User: What surface does this minibinder cover on its target, an IS30 family transposase from Maribacter?

Target: MTGRIGIDKRPKVVEHRSRIGDIEVNLMIGENHKSALLVMTDRTTLVTMIEKLNSKNAEEVYHKMNERLTNFNSSWVETLTLDNRKEFAYHYKIVKDLNVKIYFTRP

Starting binder: DLRRLFRELQEITEEIIDVLLNDPDDYERLAELFEKYEKVSKELIEELKKRAGENPQYGRMAKILEQVFEIPKKDFEALRAEIIAARAAAANQ

This is the structural model for those sequences.
């Protein structure tokens, strides 16, 4: 089962930027393709978590997201909004591990 | 205030991202940015803790952010150690 839920189904509360835990996740690549970053930003506070990526494959992305977003006695992360990229192929594991909703941008 | 501290941290983070993506060998600039990041993040957490009585969400937020900021500090500490060692070597000649 590989269903990806589109951003059009994301709850309106995420659009209001009124709570903590609605995280935007971006993969950023430097102009020379020398560096790649996984950047995770809370939509409300703009607090940003940065992880350096070496291989940029789906397994590394999953582990880095899980390490950074898994914590704590109660899940603080409500939703993740991800690019529709192959590097997010393990999104189903993240849903299971973090008990979060994931939404994908169309482009 | 809290808004200013969040804004300062965002600005520092954006510059760290730019340097890491486009000029990752600029270790001196990264060291400067890491120092600012550490200082502002500590101030933000402390301010949230001080204001926990005003709004219980601030106390909860402080605990969440302590973990969020800890991971970035660990990633940056190895780089800082290299820069500090390089500076010490240069100063000794």

Reply: It covers a largely nonpolar surface of strands, with adjoining loops and a helix. Binder helix 1 lies across target M28, L37, V39, L46, T48 and I50, while helix 3 meets target V47, M49, R68, F72 and W76. All structures and binding effects here are computed predictions, not measurements.

User: Binder F6 rests on target T45 and V47, T13 on T48, and L21 on M28, I29, G30, S35 and L37. Estimate how F6H, T13Q and L21H together affect binding.

Reply: They likely impair it. The binder shifts. H6 meets target L46 and hydrogen-bonds to the T44 backbone, but Q13 and H21 only graze the target. Lost nonpolar contact may be responsible.

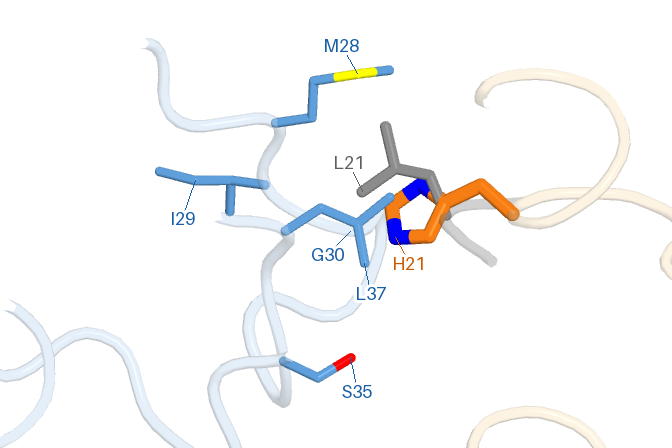
L21H beside target M28, I29, G30, S35 and L37, with the old side chain gray, the new orange and the target blue. The close-ups each come from a single predicted structure, whose polar contacts are dashed; the discussion ignores those that don't recur across predictions.

User: Binder I17 sits against target L37, V39 and I50. Classify binding with I17W.

Reply: Greatly decreased, by prediction. No reliable binding arrangement emerges, perhaps because tryptophan is too bulky here.

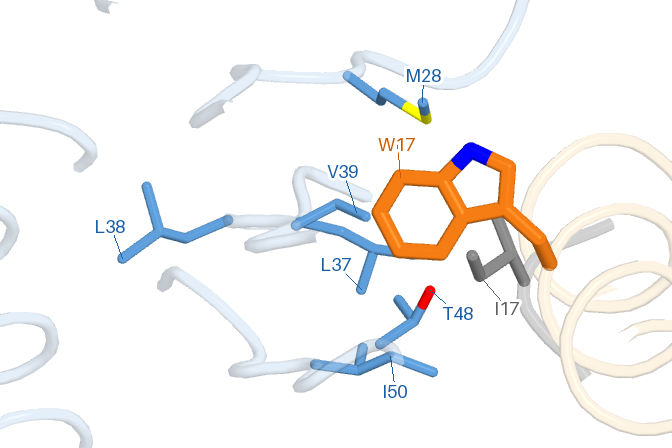
I17W, laid onto the earlier pose, near target M28, L37, V39, T48 and I50.

User: Binder L21 fills the target's M28–L37 patch, I64 touches W76, and I71 touches R68. Would L21Q, I64L and I71D help engagement?

Reply: No, they are predicted to hinder it. The binder shifts. Q21 hydrogen-bonds to the target M28 backbone and keeps L37, L64 reaches F72 and W76, and D71 finds no stable partner. The polar replacements may sacrifice too much packing.

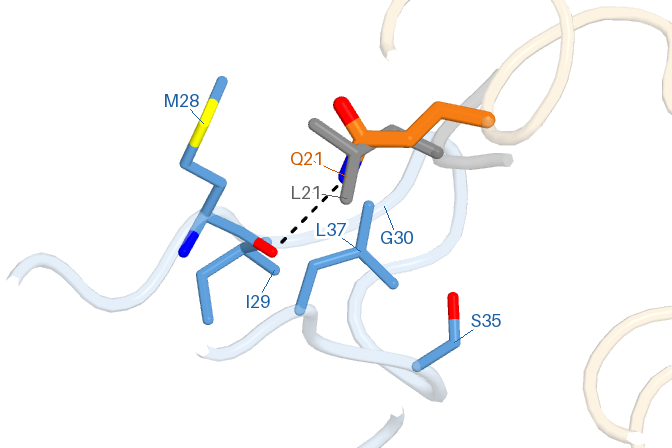
L21Q with target M28, I29, G30, S35 and L37.

User: Besides L21 in its patch, binder R60 brushes target S75 and W76, and P72 brushes R68. Are L21F, R60F and P72V worth keeping?

Reply: Not especially; predicted binding hardly changes, so the starting binder remains the working design. F21 retains leucine's contacts, F60 meets target I20 and W76, and V72 skims T48. The patch seems to tolerate a nonpolar ring.

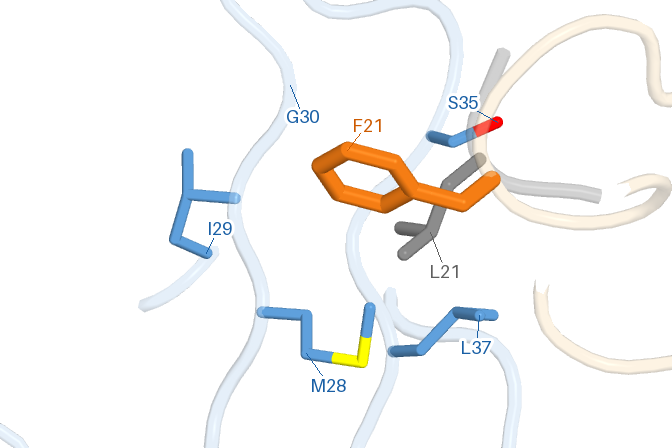
L21F with target M28, I29, G30, S35 and L37.

User: Estimate the effect of L21E alone, replacing the leucine against target M28, I29, G30, S35 and L37.

Reply: It likely impairs binding severely. The mutant has no dependable placement, plausibly because burying a charge among nonpolar groups is costly.

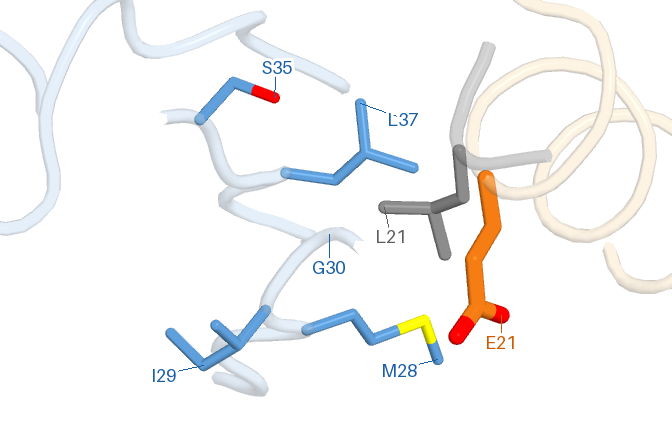
L21E with target M28, I29, G30, S35 and L37.

User: And how would you classify L21Y, in that same patch?

Reply: Predicted binding decreases. Y21 holds only target M28. Since the phenylalanine mutant kept the whole patch, the hydroxyl may be the obstacle, though that mutant carried other changes.

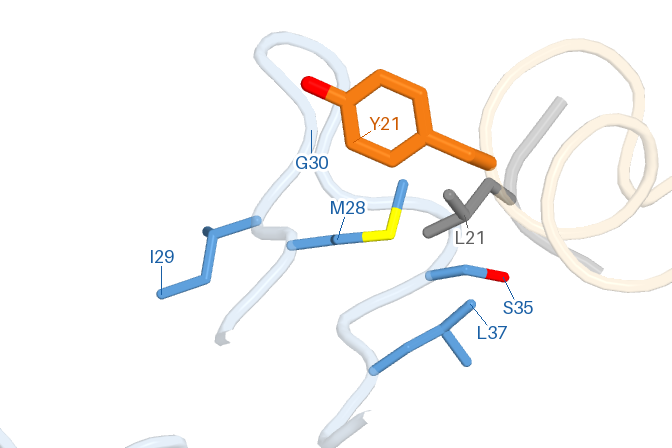
L21Y with target M28, I29, G30, S35 and L37.

User: Binder F6 contacts target T45 and V47, I17 contacts L37, V39 and I50, and P72 grazes R68. Should F6H, I17W and P72Y help?

Reply: No, they should hinder engagement. H6 meets target L46, W17 lies against M28, V39, T48 and I50, and Y72 meets M49 and hydrogen-bonds to the I50 backbone. Tryptophan can be accommodated in this company, but the contacts don't explain the decline.

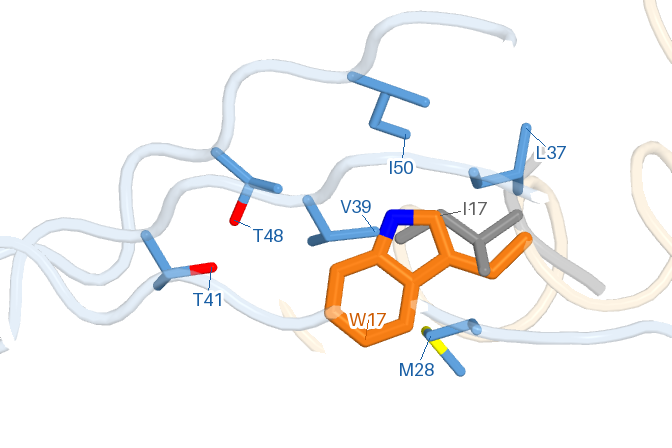
I17W with target M28, L37, V39, T41, T48 and I50.

User: Binder F6 lies on target T45 and V47, T13 on T48, and A86 has no lasting contact. Are F6Q, T13S and A86R worth keeping?

Reply: Yes, predicted binding improves, and this becomes the working design. Q6 hydrogen-bonds to the target T44 backbone, S13 skims T48, and R86 stays free. Glutamine may suit the loop's exposed backbone, but no change can be credited separately.

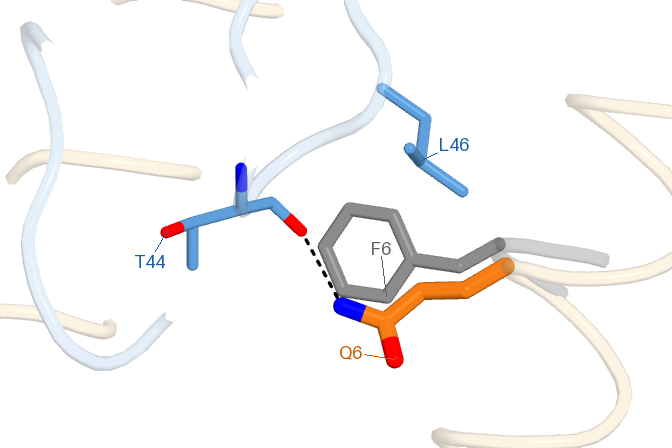
F6Q near target T44 and L46, with the old binder laid onto the new pose.

User: Binder Q10 leans on target L46. Estimate what Q10Y does.

Reply: It likely improves binding, and it joins the working design. Y10 still meets target L46, and binder I17 regains L37 and I50, which it lost in the previous mutant. The ring probably covers leucine better than an amide does.

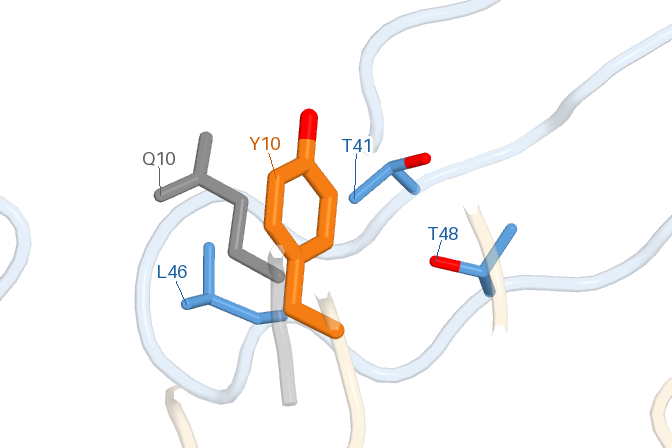
Q10Y with target T41, L46 and T48.

User: Binder Q57 touches target I20, L65 touches V47, and F69 has a backbone hydrogen bond to R68. Classify Q57R, L65F and F69I.

Reply: Binding is predicted to decrease. R57 hydrogen-bonds to the target S18 backbone and F65 covers T45 and V47, but I69 disengages. Binder E70 loses target I50, and D75 nears the like-charged target E51, suggesting helix 3 sits less well.

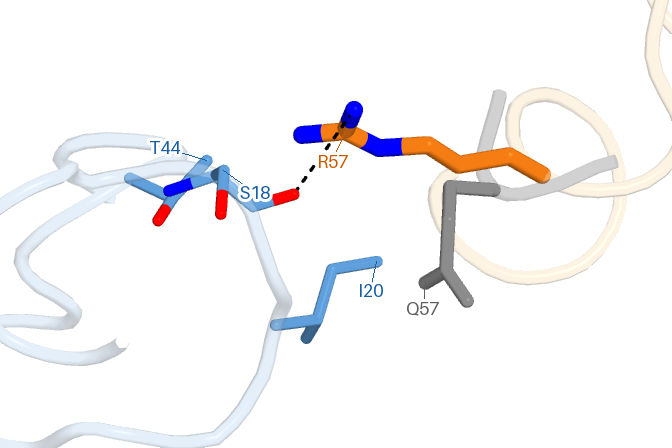
Q57R with target S18, I20 and T44.

User: Binder V68 presses against target F72. Would V68A help?

Reply: No, it should hinder engagement. A68 only brushes target V47, M49 and R68, and binder F69 and E70 lose their backbone hydrogen bonds to the target. Alanine is probably too small to anchor the helix.

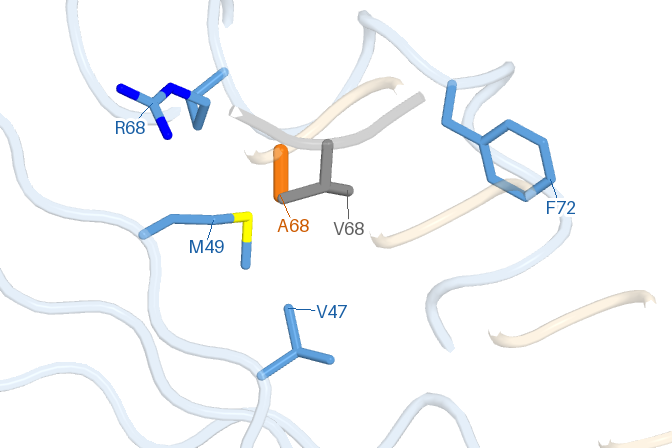
V68A with target V47, M49, R68 and F72.

User: Binder Q57 meets target I20, M61 meets T45, and I64 meets W76. Are Q57R, M61Y and I64A worth adopting?

Reply: No, predicted binding declines. R57 forms a salt bridge with target E78, Y61 spans I20, T45 and V47, and A64 touches F72 instead of W76. Losing W76 there, and binder L21's hold on target S35 and A36, may outweigh the gains.

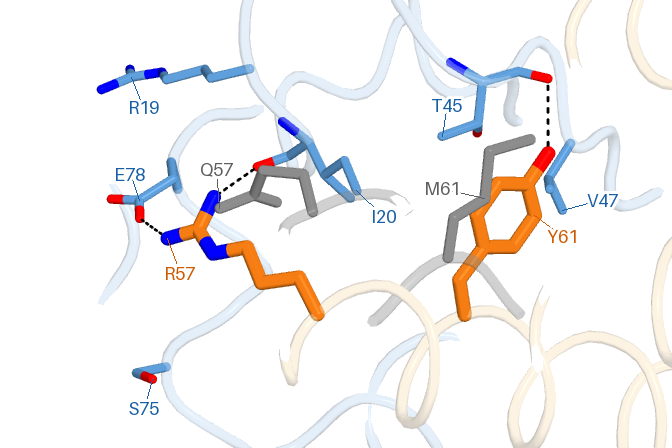
M61Y and Q57R with target R19, I20, T45, V47, S75 and E78.

User: Binder P72 rests on target E51, while R4 and F76 lack stable contacts. Estimate the effect of R4Q, P72Q and F76Y.

Reply: They likely maintain binding, and the working design stands. Q4 and Y76 remain unengaged. Q72 hydrogen-bonds to the target T48 backbone, but the bonds from binder F69 and E70 disappear, perhaps cancelling the gain.

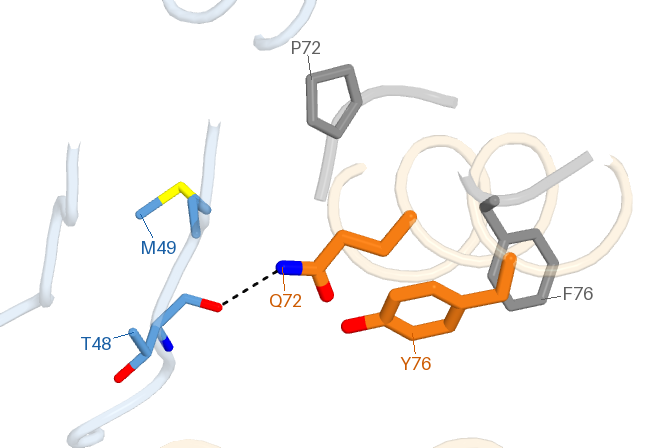
P72Q and F76Y near target T48 and M49, with the old binder laid onto the new pose.

User: Binder Q6 skims target T44 to L46, L21 fills its patch, and Q57 touches I20. Classify Q6I, L21E and Q57Y.

Reply: Sharply decreased, in the prediction, with no trustworthy pose. L21E did this alone, so its charge is the leading suspect.

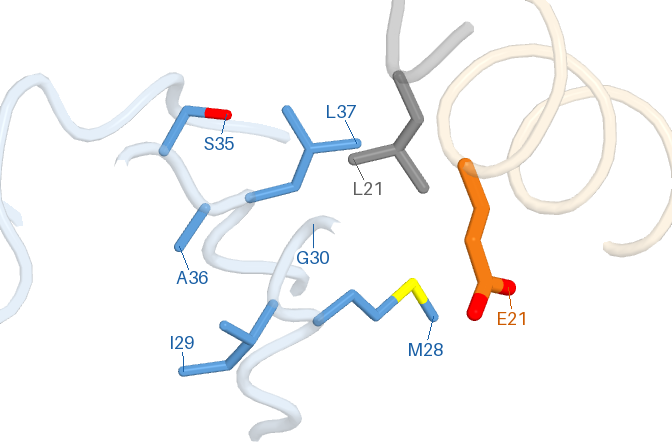
L21E with target M28, I29, G30, S35, A36 and L37.

User: Binder L21 covers the target's M28–L37 patch, V68 touches F72, and P72 touches E51. Would you expect L21H, V68M and P72Q to help?

Reply: No, they should hinder engagement. M68 spreads over target V47, M49, F72 and W76, and Q72 hydrogen-bonds to the I50 backbone. H21 again makes only glancing contact, which probably costs more than those add.

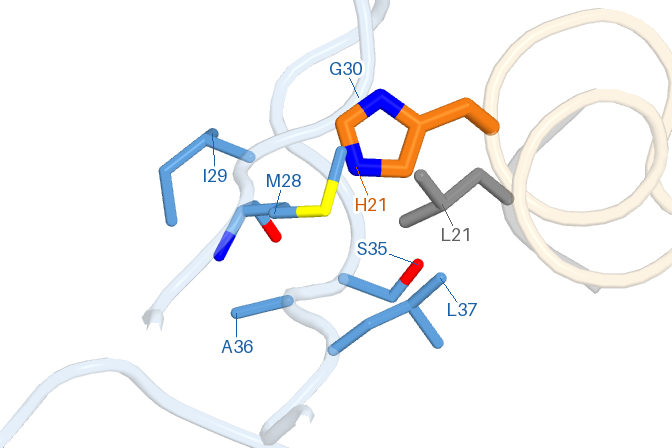
L21H with target M28, I29, G30, S35, A36 and L37.

User: Binder Y10 lies on target L46, M61 on T45, and P72 on E51. Are Y10W, M61G and P72L worth keeping?

Reply: No, predicted binding falls steeply. W10 keeps target L46, but G61 merely grazes I20 and L72 has no steady partner. Glycine removes packing and may loosen the helix, though its share of the loss is unknown.

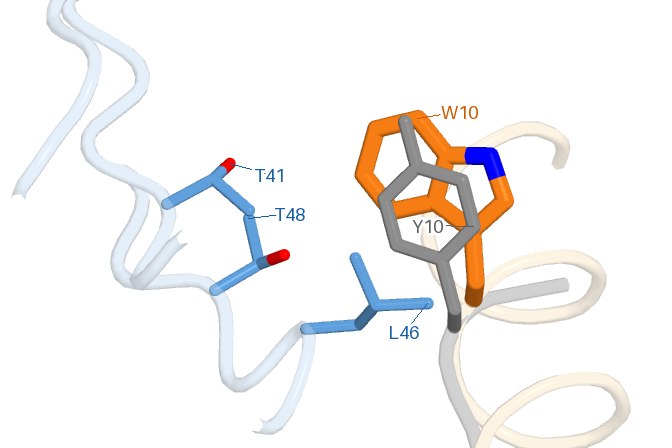
Y10W with target T41, L46 and T48.

User: Binder E15 makes no lasting target contact. Estimate what E15Q does.

Reply: It likely maintains binding, so the working design stays. Q15 is equally unengaged, suggesting that this charge matters little.

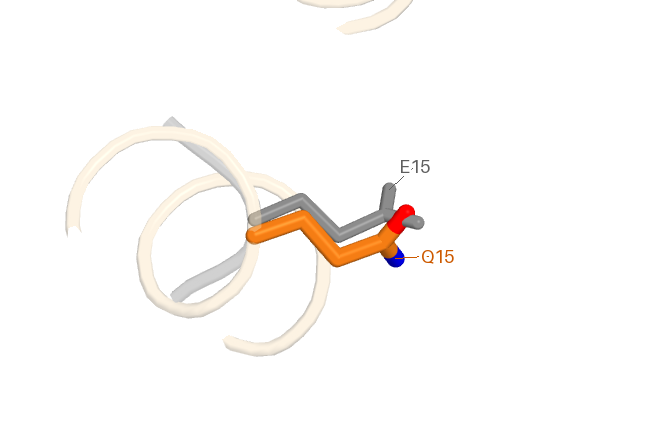
E15Q, with no target residue close enough to draw.

User: Binder Q67 brushes target F72 and N73, F69 has its backbone bond to R68, and P72 touches E51. Classify Q67K, F69Y and P72Q.

Reply: Predicted binding increases, and all are carried forward. K67 lies along target N71 and F72 and hydrogen-bonds to the N71 backbone. Q72 meets M49 and I50, bonding to the I50 backbone, while Y69 is unengaged. Pairing packing with backbone bonds may explain the gain, but earlier P72Q mutants brought none, so the credit belongs to the combination.

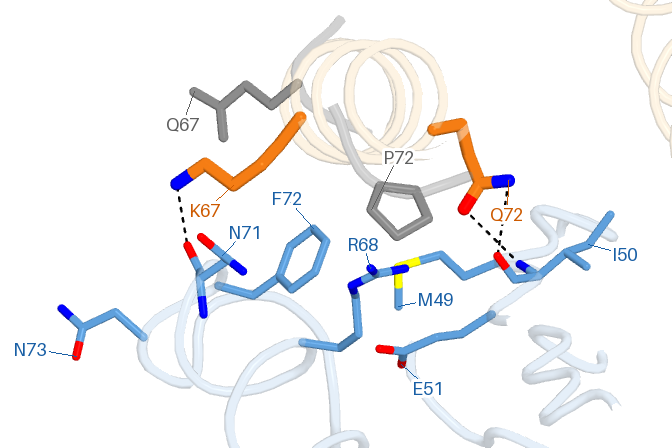
P72Q and Q67K with target M49, I50, E51, R68, N71, F72 and N73.

User: Which design is best overall, and what does this target want?

Reply: The best is this working design: DLRRLQRELYEISEEIIDVLLNDPDDYERLAELFEKYEKVSKELIEELKKRAGENPQYGRMAKILEKVYEIQKKDFEALRAEIIARRAAAANQ

It carries F6Q, Q10Y, T13S, Q67K, F69Y, P72Q and A86R. Its interface is modelled with confidence, and it is predicted to bind far better than the starting binder.

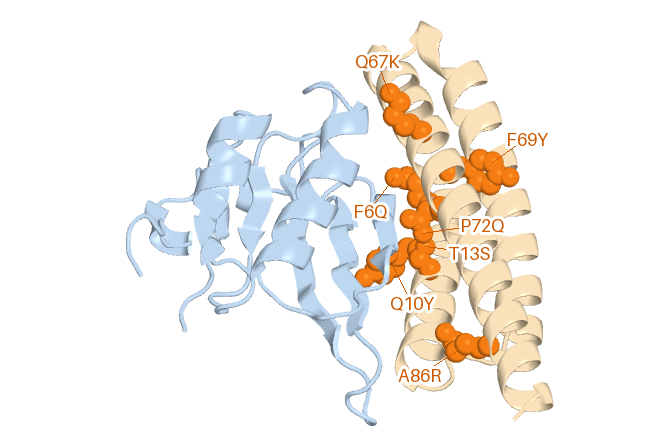
The final complex, with the target pale blue, the binder pale orange and the changed side chains as orange spheres.

On binder helix 1, the predictions favor leucine at 21 for target M28, I29, G30 and L37, isoleucine at 17 for L37, V39 and I50, and tyrosine at 10 for L46. On helix 3, they favor a nonpolar side chain larger than alanine at 68, where valine meets target V47, M49, F72 and W76, supported by binder M61, I64, L65 and I71.

Around that core, they favor polar side chains that reach the target's backbone, such as binder Q6, K67 and Q72, although these succeeded only in combinations. Binder D75 and E82 add modelled salt bridges to target R68 and K52. Binder R86 sits near that same positive K52 and has no demonstrated benefit.

The predictions argue against glutamate or other polar groups at binder position 21, tryptophan at 17 and alanine at 68, and more tentatively against stripping the side chains from 61 or 64.